# Pairing with a strand edge: a minibinder on a bacterial DUF4143 protein

The surface covered here has three parts. An exposed β-strand offers both backbone and side chains. Beside it runs a helix with a greasy face, and around the rim sit charged residues, many of them acidic. The target is a bacterial DUF4143 domain-containing protein, and the binder is a 64-residue minibinder. Structures and outcomes alike are computed, not measured: each binding call is a prediction resting on a modelled interface.

Target sequence: MMSQRKDAFSGDNLGWRLETIVLTQLLRKCNVEGWDVYYMLERSGECDFIICKGDDVLQAVQVSYDISSPKTKQRELNGAIMAAKATGCNNLLLLTDHDYDEIDKDGFHITVRPVYDWSVDIG

Starting binder sequence: QSSSSSIAIIIPLTEYVRGLDEKGLEKFWEELRKISRAYKKGESPEEVLEKLKKFAKKLLASLN

Predicted complex (target, then binder):
């Protein structure tokens, strides 16, 4: 099963296909770690994955294939910040196709990592 | 005042997608995006959750 990373990227659905790859990896962890995963939806934004264990919010995760557009990048960062404010969780992660970054915005810190690198490390 | 207009909807993905294969997950996520747009346009939280529940049940039934 070593080709899974390569088949995630077709032109028509790159964005939402990346989110399902991340969701699949999180679901595997749910059974092992006792995690629950939530989608947070607000009138002005959303956060793709809120990872919880019992009453503890462990991490808020945004997924975006491409953040080269400043508008897209800001929307994703704002969604993570919204989740942080709502949950009190300061462990904020933005997963993308290839980016590495550490971003400070509005008093919050967001780590940016590629999905493939994150997938290896979430063990 | 009307604090209900700023309510965040928390959707338990683990519960809704358990048992779906990759195709089912892709269909679920596509529907979730449509429903999210409807919520942003003013649909009530109850309508949003009901649509999503129905769709998730439909997907699971079609796989079995």
């Amino acid at each position: 099963m070593m080709s899974q990373r390569k088949d995630a990227f077709s032109g028509d659905n790159l964005g939402w296909r990346l989110e399902t790859i991340v969701l699949t990896q999180l679901l595997r962890k749910c059974n092992v770690e006792g995690w629950d995963v939530y989608y947070m939806l607000e009138r002005s934004g959303e956060c793709d994955f809120i990872i919880c264990k019992g009453d503890d919010v462990l991490q808020a995760v945004q997924v975006s294939y491409d953040i080269s557009s400043p508008k897209t990048k800001q929307r994703e960062l704002n969604g993570a910040i919204m989740a942080a404010k709502a949950t009190g969780c300061n462990n904020l992660l933005l997963l993308t196709d290839h980016d590495y970054d550490e971003i400070d915005k509005d008093g919050f810190h967001i780590t940016v990592r590629p999905v493939y690198d994150w997938s290896v490390d979430i063990g | 005042q009307s604090s209900s207009s700023s309510i965040a909807i928390i959707i338990p993905l683990t519960e809704y997608v358990r048992g779906l294969d990759e195709k089912g997950l892709e269909k679920f996520w596509e529907e979730l995006r449509k429903i999210s747009r409807a919520y942003k346009k003013g649909e009530s939280p109850e309508e949003v959750l009901e649509k999503l529940k129905k769709f998730a049940k439909k997907l699971l039934a079609s796989l079995n």

In the starting model, the binder's first strand (I9 to P12) lies along the target strand Y38 to E42, with I9 and I11 making backbone hydrogen bonds to target L41 and Y39. L13 and T14 continue that pairing at target V37. Binder helix 2 crosses next to it, with W29 over target W16, L23 and F49, R33 near target E19, and binder Y39 over target L41 to R43. Each mutant below is compared with the template, meaning the best design so far.

## Trial 1: E26→N and W29→D

If we swap in the E26→N, W29→D variant, does the binder hold onto the target any differently?

Result: Yes, it is predicted to lose hold, and the template stays as it was.

Both positions are on helix 2. W29 packs on target W16, E19, L23, Y39, D48 and F49, and D29 replaces all that with a salt bridge to target R17. N26 gives up E26's packing on W16 for a hydrogen bond to T20. R33 also picks up salt bridges to E46 and D48, yet these don't rescue the mutant. A likely reason is that a small acid cannot fill a tryptophan's place and sits close to the like charge of E19, though the pair isn't separated here.

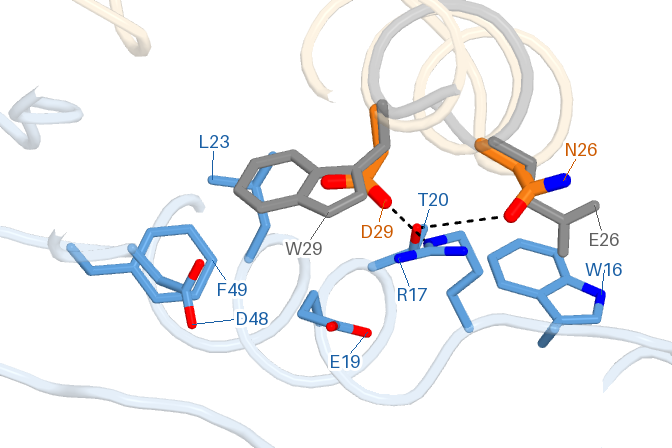
W29→D and E26→N beside target W16, R17, E19 and L23, with the old side chains in gray, the new ones in orange and the target's residues in blue. Each close-up shows one of several predicted models, with close polar atoms joined by dashes; the text goes by what most predictions agree on, which may be fewer bonds.

## Trial 2: I9→V and W29→Y

Is the I9→V, W29→Y pair harmful or helpful?

Result: Neither, apparently; predicted binding is about the same, and the template stays.

V9, on strand 1, keeps its backbone hydrogen bond to target L41 but loses the side-chain packing there. Y29 still covers E19, L23 and F49 while letting go of W16, Y39 and D48. The hydrogen bond from S36 to target Y39 goes too. Tyrosine is smaller than tryptophan but still aromatic, which may be enough for this greasy patch.

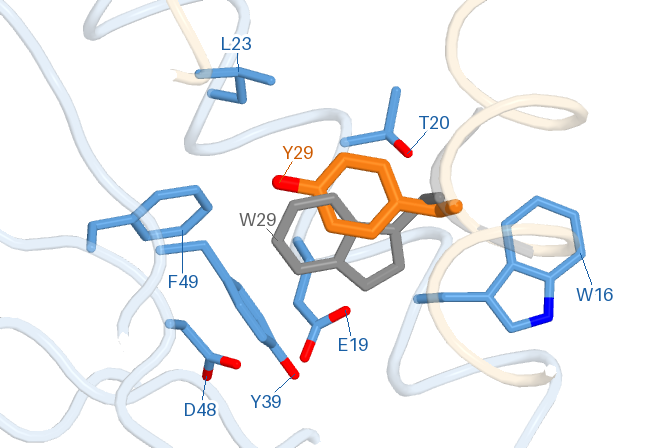
W29→Y beside target E19, L23, D48 and F49.

## Trial 3: R18→H and Y39→M

Is the R18→H, Y39→M variant predicted to strengthen or weaken binding to the target?

Result: Predicted to weaken it, and by a large margin. The template is unchanged.

R18 sits in a loop with no steady target contact, before or after. Binder Y39, late in helix 2, packs on target L41, E42 and R43, and its backbone hydrogen-bonds to R43. M39 keeps that backbone bond and the packing on L41 and E42, but not the packing on R43. E43's backbone bond to R43 disappears as well, and S36 turns from target Y39 to E46. Losing the flat aromatic ring beside R43 may matter, but the contacts lost look modest for so large a drop.

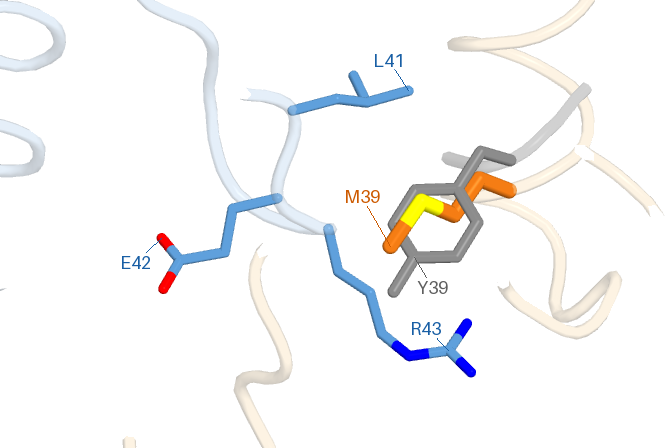
Y39→M beside target L41, E42 and R43.

## Trial 4: W29→L and R33→V

Is the W29→L, R33→V variant worth pursuing for binding?

Result: Not for binding; it's predicted to be about the same, so the template stays.

L29 keeps hold of E19 and L23 and adds T20, but no longer reaches W16, Y39, D48 or F49. One turn along helix 2, V33 gives up the arginine's salt bridge with E19 and packs on W16 instead, where E30 now packs too. The fresh greasy contact with W16 perhaps offsets the lost charge pair.

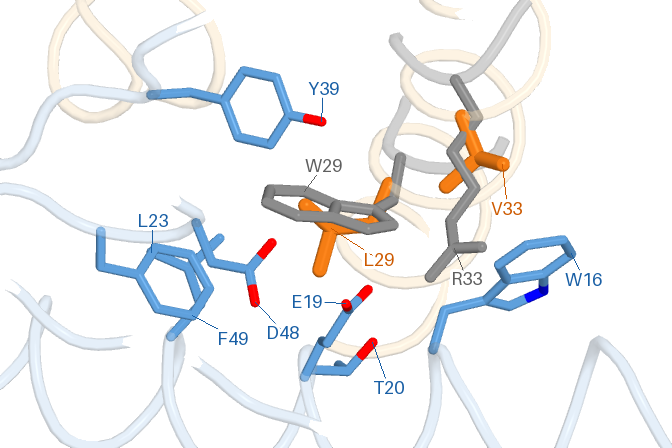
W29→L and R33→V beside target W16, E19, T20 and L23.

## Trial 5: L25→R and Y39→F

Assess whether L25→R with Y39→F damages binding to the target.

Result: It doesn't; predicted binding is stable, and the template carries on unchanged.

L25, on helix 2, only grazes the target helix. R25 packs on L23 and L27 and hydrogen-bonds to T24, while W29 loses its contact with L23. F39 keeps every contact binder Y39 had, including the backbone bond to R43. The two residues differ only by a hydroxyl, so the ring is probably what counts at this position.

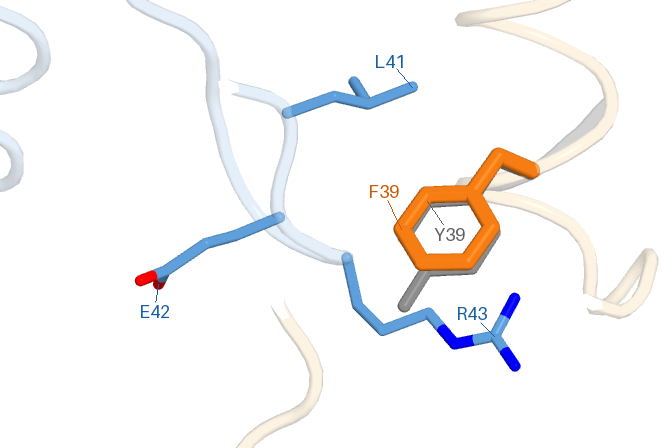
Y39→F beside target L41, E42 and R43.

## Trial 6: A8→I and G42→E

How does A8→I with G42→E look for binding?

Result: Unremarkable, with predicted binding about the same. The template stays.

A8 lies in the loop leading into strand 1 and packs on target E42. The larger I8 reaches M40 as well. G42, in the loop after helix 2, brushes R43, and E42 on the binder does no more than that despite its opposite charge. The extra greasy contact at M40 brings no predicted gain, and the contacts don't say why.

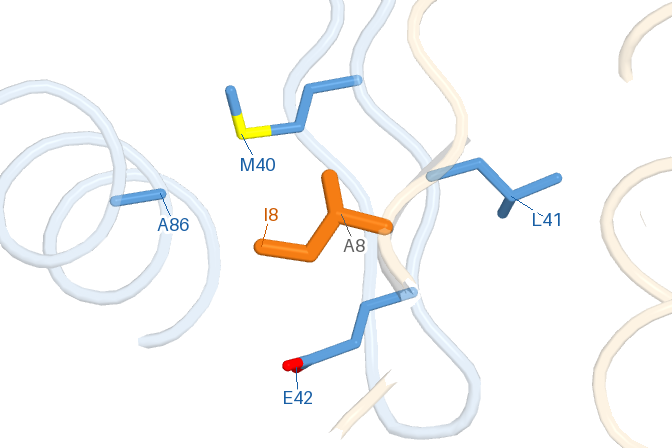
A8→I beside target M40, L41, E42 and A86.

## Trial 7: V17→A and Y39→L

If we swap in the V17→A, Y39→L variant, does the binder hold onto the target any differently?

Result: Yes, it is predicted to bind worse, and the template is kept.

V17, on helix 1, packs on target L27, and the smaller A17 hardly reaches it. L39 keeps packing on L41 and the backbone bond to R43, but loses its packing on E42 and R43. Nearby, S36, K40 and E43 each drop a contact. Leucine is greasy but not aromatic, which may be the weakness at position 39, though V17→A could share the blame.

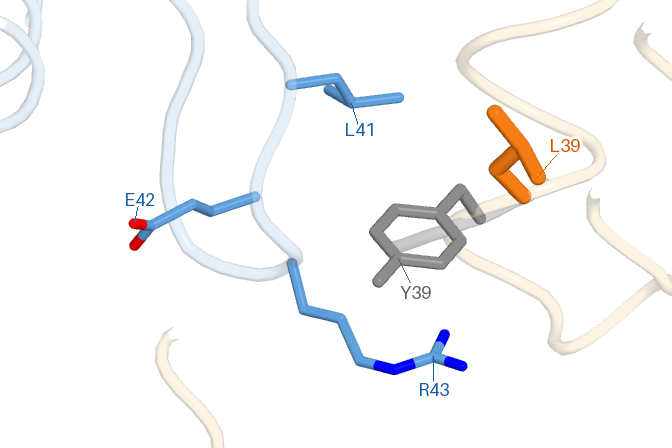
Y39→L beside target L41, E42 and R43.

## Trial 8: A8→G and E22→F

Is A8→G with E22→F harmful or helpful?

Result: Neither, apparently; predicted binding hardly moves, and the template remains.

G8 loses most of alanine's small contact with target E42. At the start of helix 2, E22 has no steady contact, whereas F22 packs on target T20 and I21. R33 also gains a salt bridge with E46. One small loss and some new contact may simply balance out.

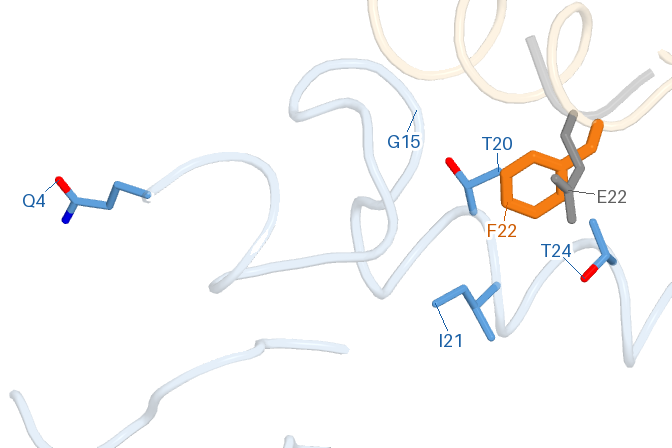
E22→F beside target T20, I21 and T24.

## Trial 9: I10→F and R33→K

Is the I10→F, R33→K variant predicted to strengthen or weaken binding to the target?

Result: Predicted to strengthen it. Both substitutions are carried forward, and this mutant becomes the template.

I10, in the middle of strand 1, packs on target Y38 and M40. F10 keeps both and reaches I50 and T87 too. On helix 2, R33 has a salt bridge with E19, while K33 packs on W16 and forms salt bridges with E46 and D48. More greasy contact and a second acidic partner both fit the gain, but the pair doesn't show which matters more.

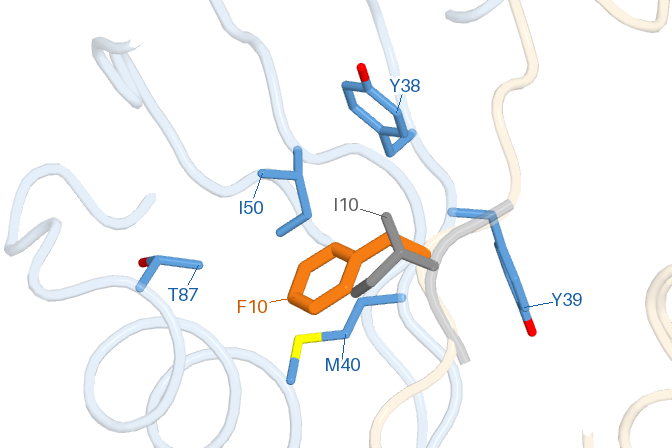
I10→F beside target Y38, M40, I50 and T87.

## Trial 10: I7→D and S36→A

Is the I7→D, S36→A variant worth pursuing for binding?

Result: Not for binding; the prediction is about the same as the new template, which stays.

I7 sits in the loop before strand 1 and only grazes target L41 and E42. D7 grazes R43 as well. On helix 2, A36 gives up serine's hydrogen bond to target Y39 but still packs on L41. That single hydrogen bond is perhaps worth little here.

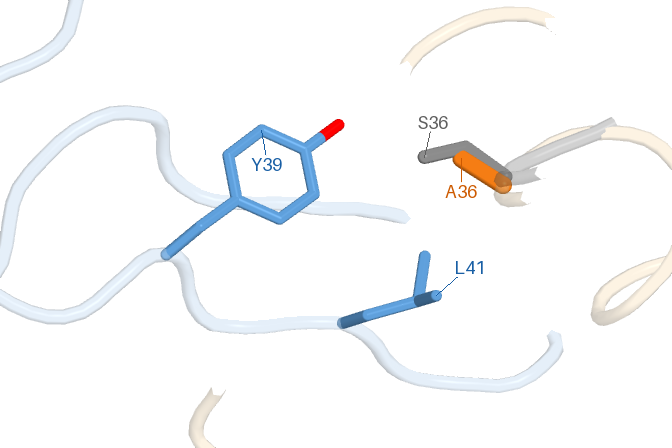
S36→A beside target Y39 and L41.

## Trial 11: S6→G and S36→A

Assess whether S6→G with S36→A damages binding to the target.

Result: It doesn't; predicted binding is stable, and the template is unchanged.

S6, further back in the same loop, just touches target E42, and G6 makes no steady contact. A36 again loses the bond to target Y39 and keeps L41. I9 stops packing on L41. These are small losses at the edge of the interface, which may be why little changes.

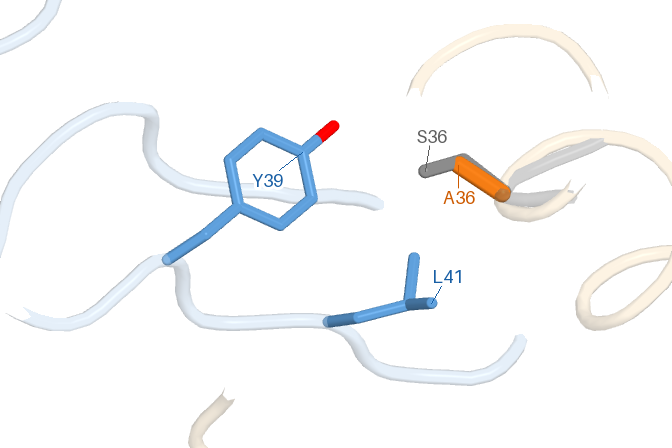
S36→A, in the mutant with S6→G, beside target Y39 and L41.

## Trial 12: T14→R and S36→A

How does T14→R with S36→A look for binding?

Result: Unremarkable, with predicted binding about the same. The template stays.

T14 opens helix 1, packing on target C30 and hydrogen-bonding to V37 through both its backbone and its side chain. R14 loses both bonds, but packs on L27 and C30 and hydrogen-bonds to N31. A36 packs on target Y39 and L41. The longer arginine seems to find replacements for what threonine gave up.

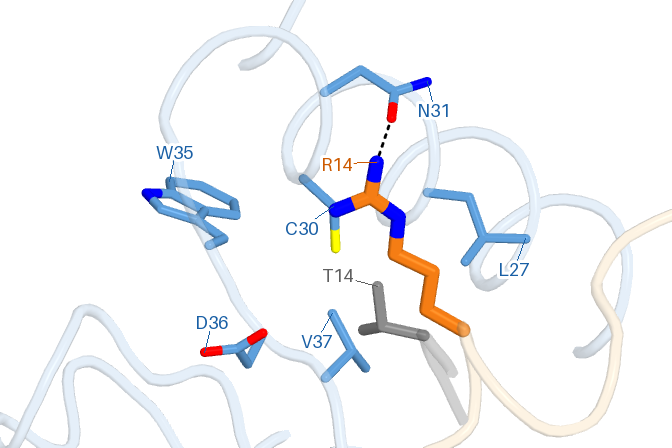
T14→R beside target L27, C30, N31 and V37.

## Trial 13: L13→M and E30→R

If we swap in the L13→M, E30→R variant, does the binder hold onto the target any differently?

Result: Yes, it is predicted to lose hold, so the template is kept.

L13, where strand 1 gives way to helix 1, packs on V37, Y38, Y39 and F49. M13 keeps its backbone bond to V37 and gains L23, but loses F49. On helix 2, E30 packs on W16 and R30 touches nothing steadily. T14 also loses both its bonds to V37. That weakened grip on the strand may explain the drop, though neither substitution can be singled out.

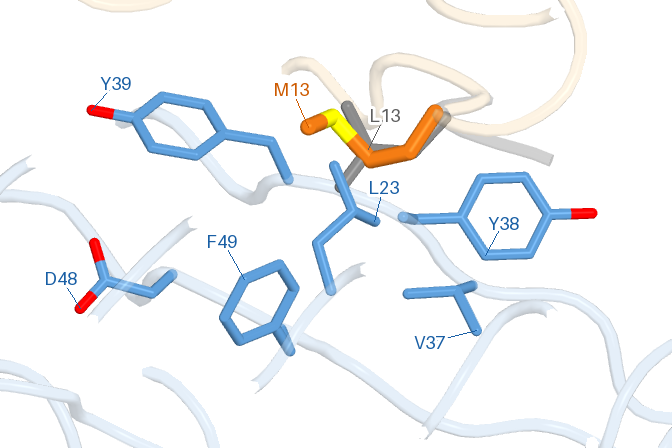
L13→M beside target L23, V37, Y39 and F49.

## Trial 14: F10→L and I11→V

Is F10→L with I11→V harmful or helpful?

Result: Neither, apparently; predicted binding is about the same, and the template keeps F10 and I11.

L10 still packs on Y38 and M40 but gives up I50 and T87. V11 keeps both the packing and the backbone bond at target Y39. E26 gains contacts with W16 and R17, which may make up for the smaller side chain at position 10.

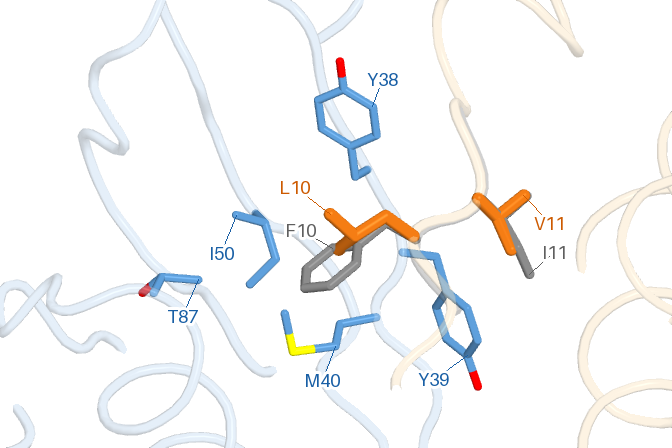
F10→L and I11→V beside target Y38, Y39, M40, I50 and T87.

## Trial 15: P12→V and K33→R

Is the P12→V, K33→R variant predicted to strengthen or weaken binding to the target?

Result: Predicted to weaken it; the template stays.

V12, at the end of strand 1, packs on target Y38 just as P12 does. R33 has the same charge as K33 but pairs with E19, giving up E46, D48 and the packing on W16. I9, T14 and S36 each lose a contact along the strand. Fewer acidic partners for position 33 is one plausible reason, but P12→V may contribute.

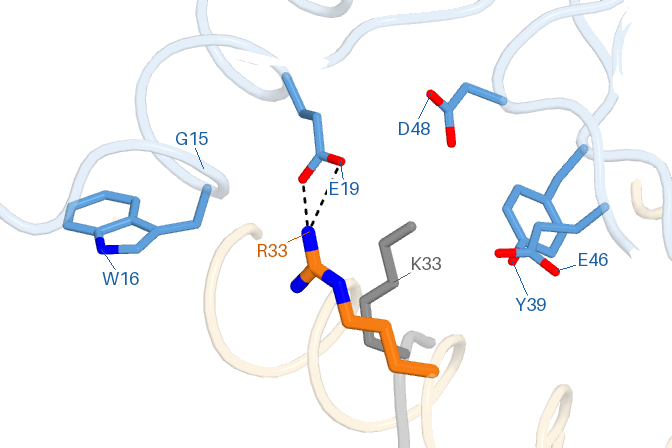
K33→R beside target W16, E19, E46 and D48.

## Trial 16: I7→D and L63→Q

Is the I7→D, L63→Q variant worth pursuing for binding?

Result: Yes, it is predicted to bind better, and both substitutions enter the template.

D7 only grazes target L41 and R43. L63, on helix 3, has no steady target contact, and neither does Q63. An acid near R43 is a sensible charge match, but I7→D brought no gain alongside S36→A, so the contacts don't really explain this improvement.

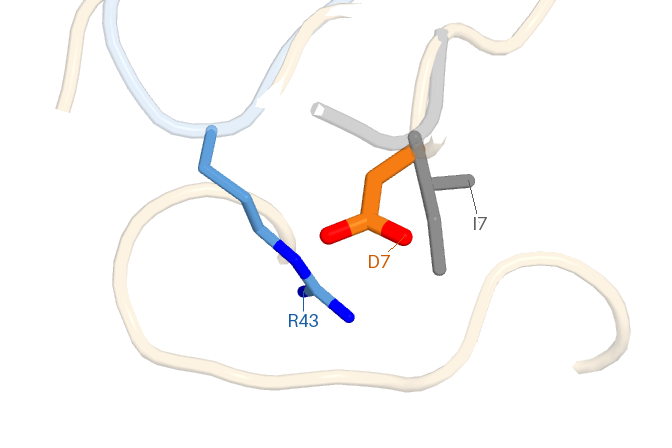
I7→D beside target R43.

## The best design

The trial 16 mutant is the best of the series. It carries I7→D, I10→F, R33→K and L63→Q, and is predicted to bind far better than the starting design, with a confidently modelled interface.

Final binder sequence: QSSSSSDAIFIPLTEYVRGLDEKGLEKFWEELKKISRAYKKGESPEEVLEKLKKFAKKLLASQN

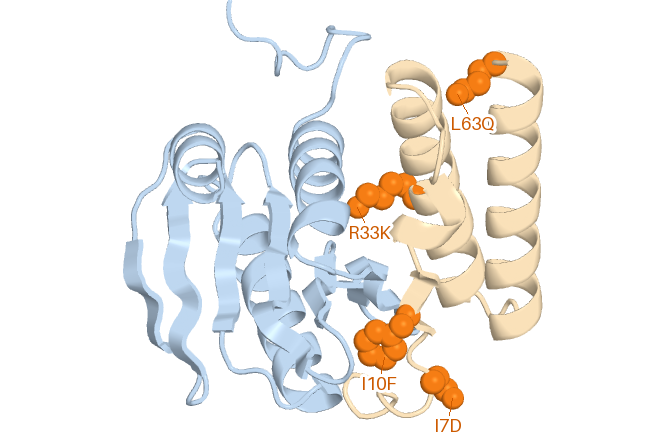
The whole final complex, with the target in pale blue, the binder in pale orange and the side chains that differ from the start as orange spheres.

## What this target wants from a binder

The predictions favor a binder strand that pairs with the target's own. Binder positions 9 and 11 supply backbone hydrogen bonds, and valine or isoleucine seems to serve at either. Position 10 wants a greasy side chain: phenylalanine came in with a gain, though leucine held level when paired with I11→V. L13 is best left alone, since its one replacement, made together with E30→R, was predicted to be worse.

On helix 2, position 39 favors an aromatic ring over target L41, E42 and R43. Phenylalanine matched tyrosine, while methionine and leucine both came with losses, each alongside another substitution. Position 29 wants a greasy or aromatic residue facing the target helix; tyrosine and leucine were tolerated, but aspartate beside E19 came with a loss. Position 33 suits lysine, near target E46 and D48.

The edges are forgiving. Position 8 accepts glycine or isoleucine, and S36 can lose its hydroxyl without a predicted cost. What to avoid is an acid in the greasy centre near E19, or a flexible or branched aliphatic chain in place of the ring at position 39. The benefit of D7 and Q63 remains a prediction without a clear structural reason.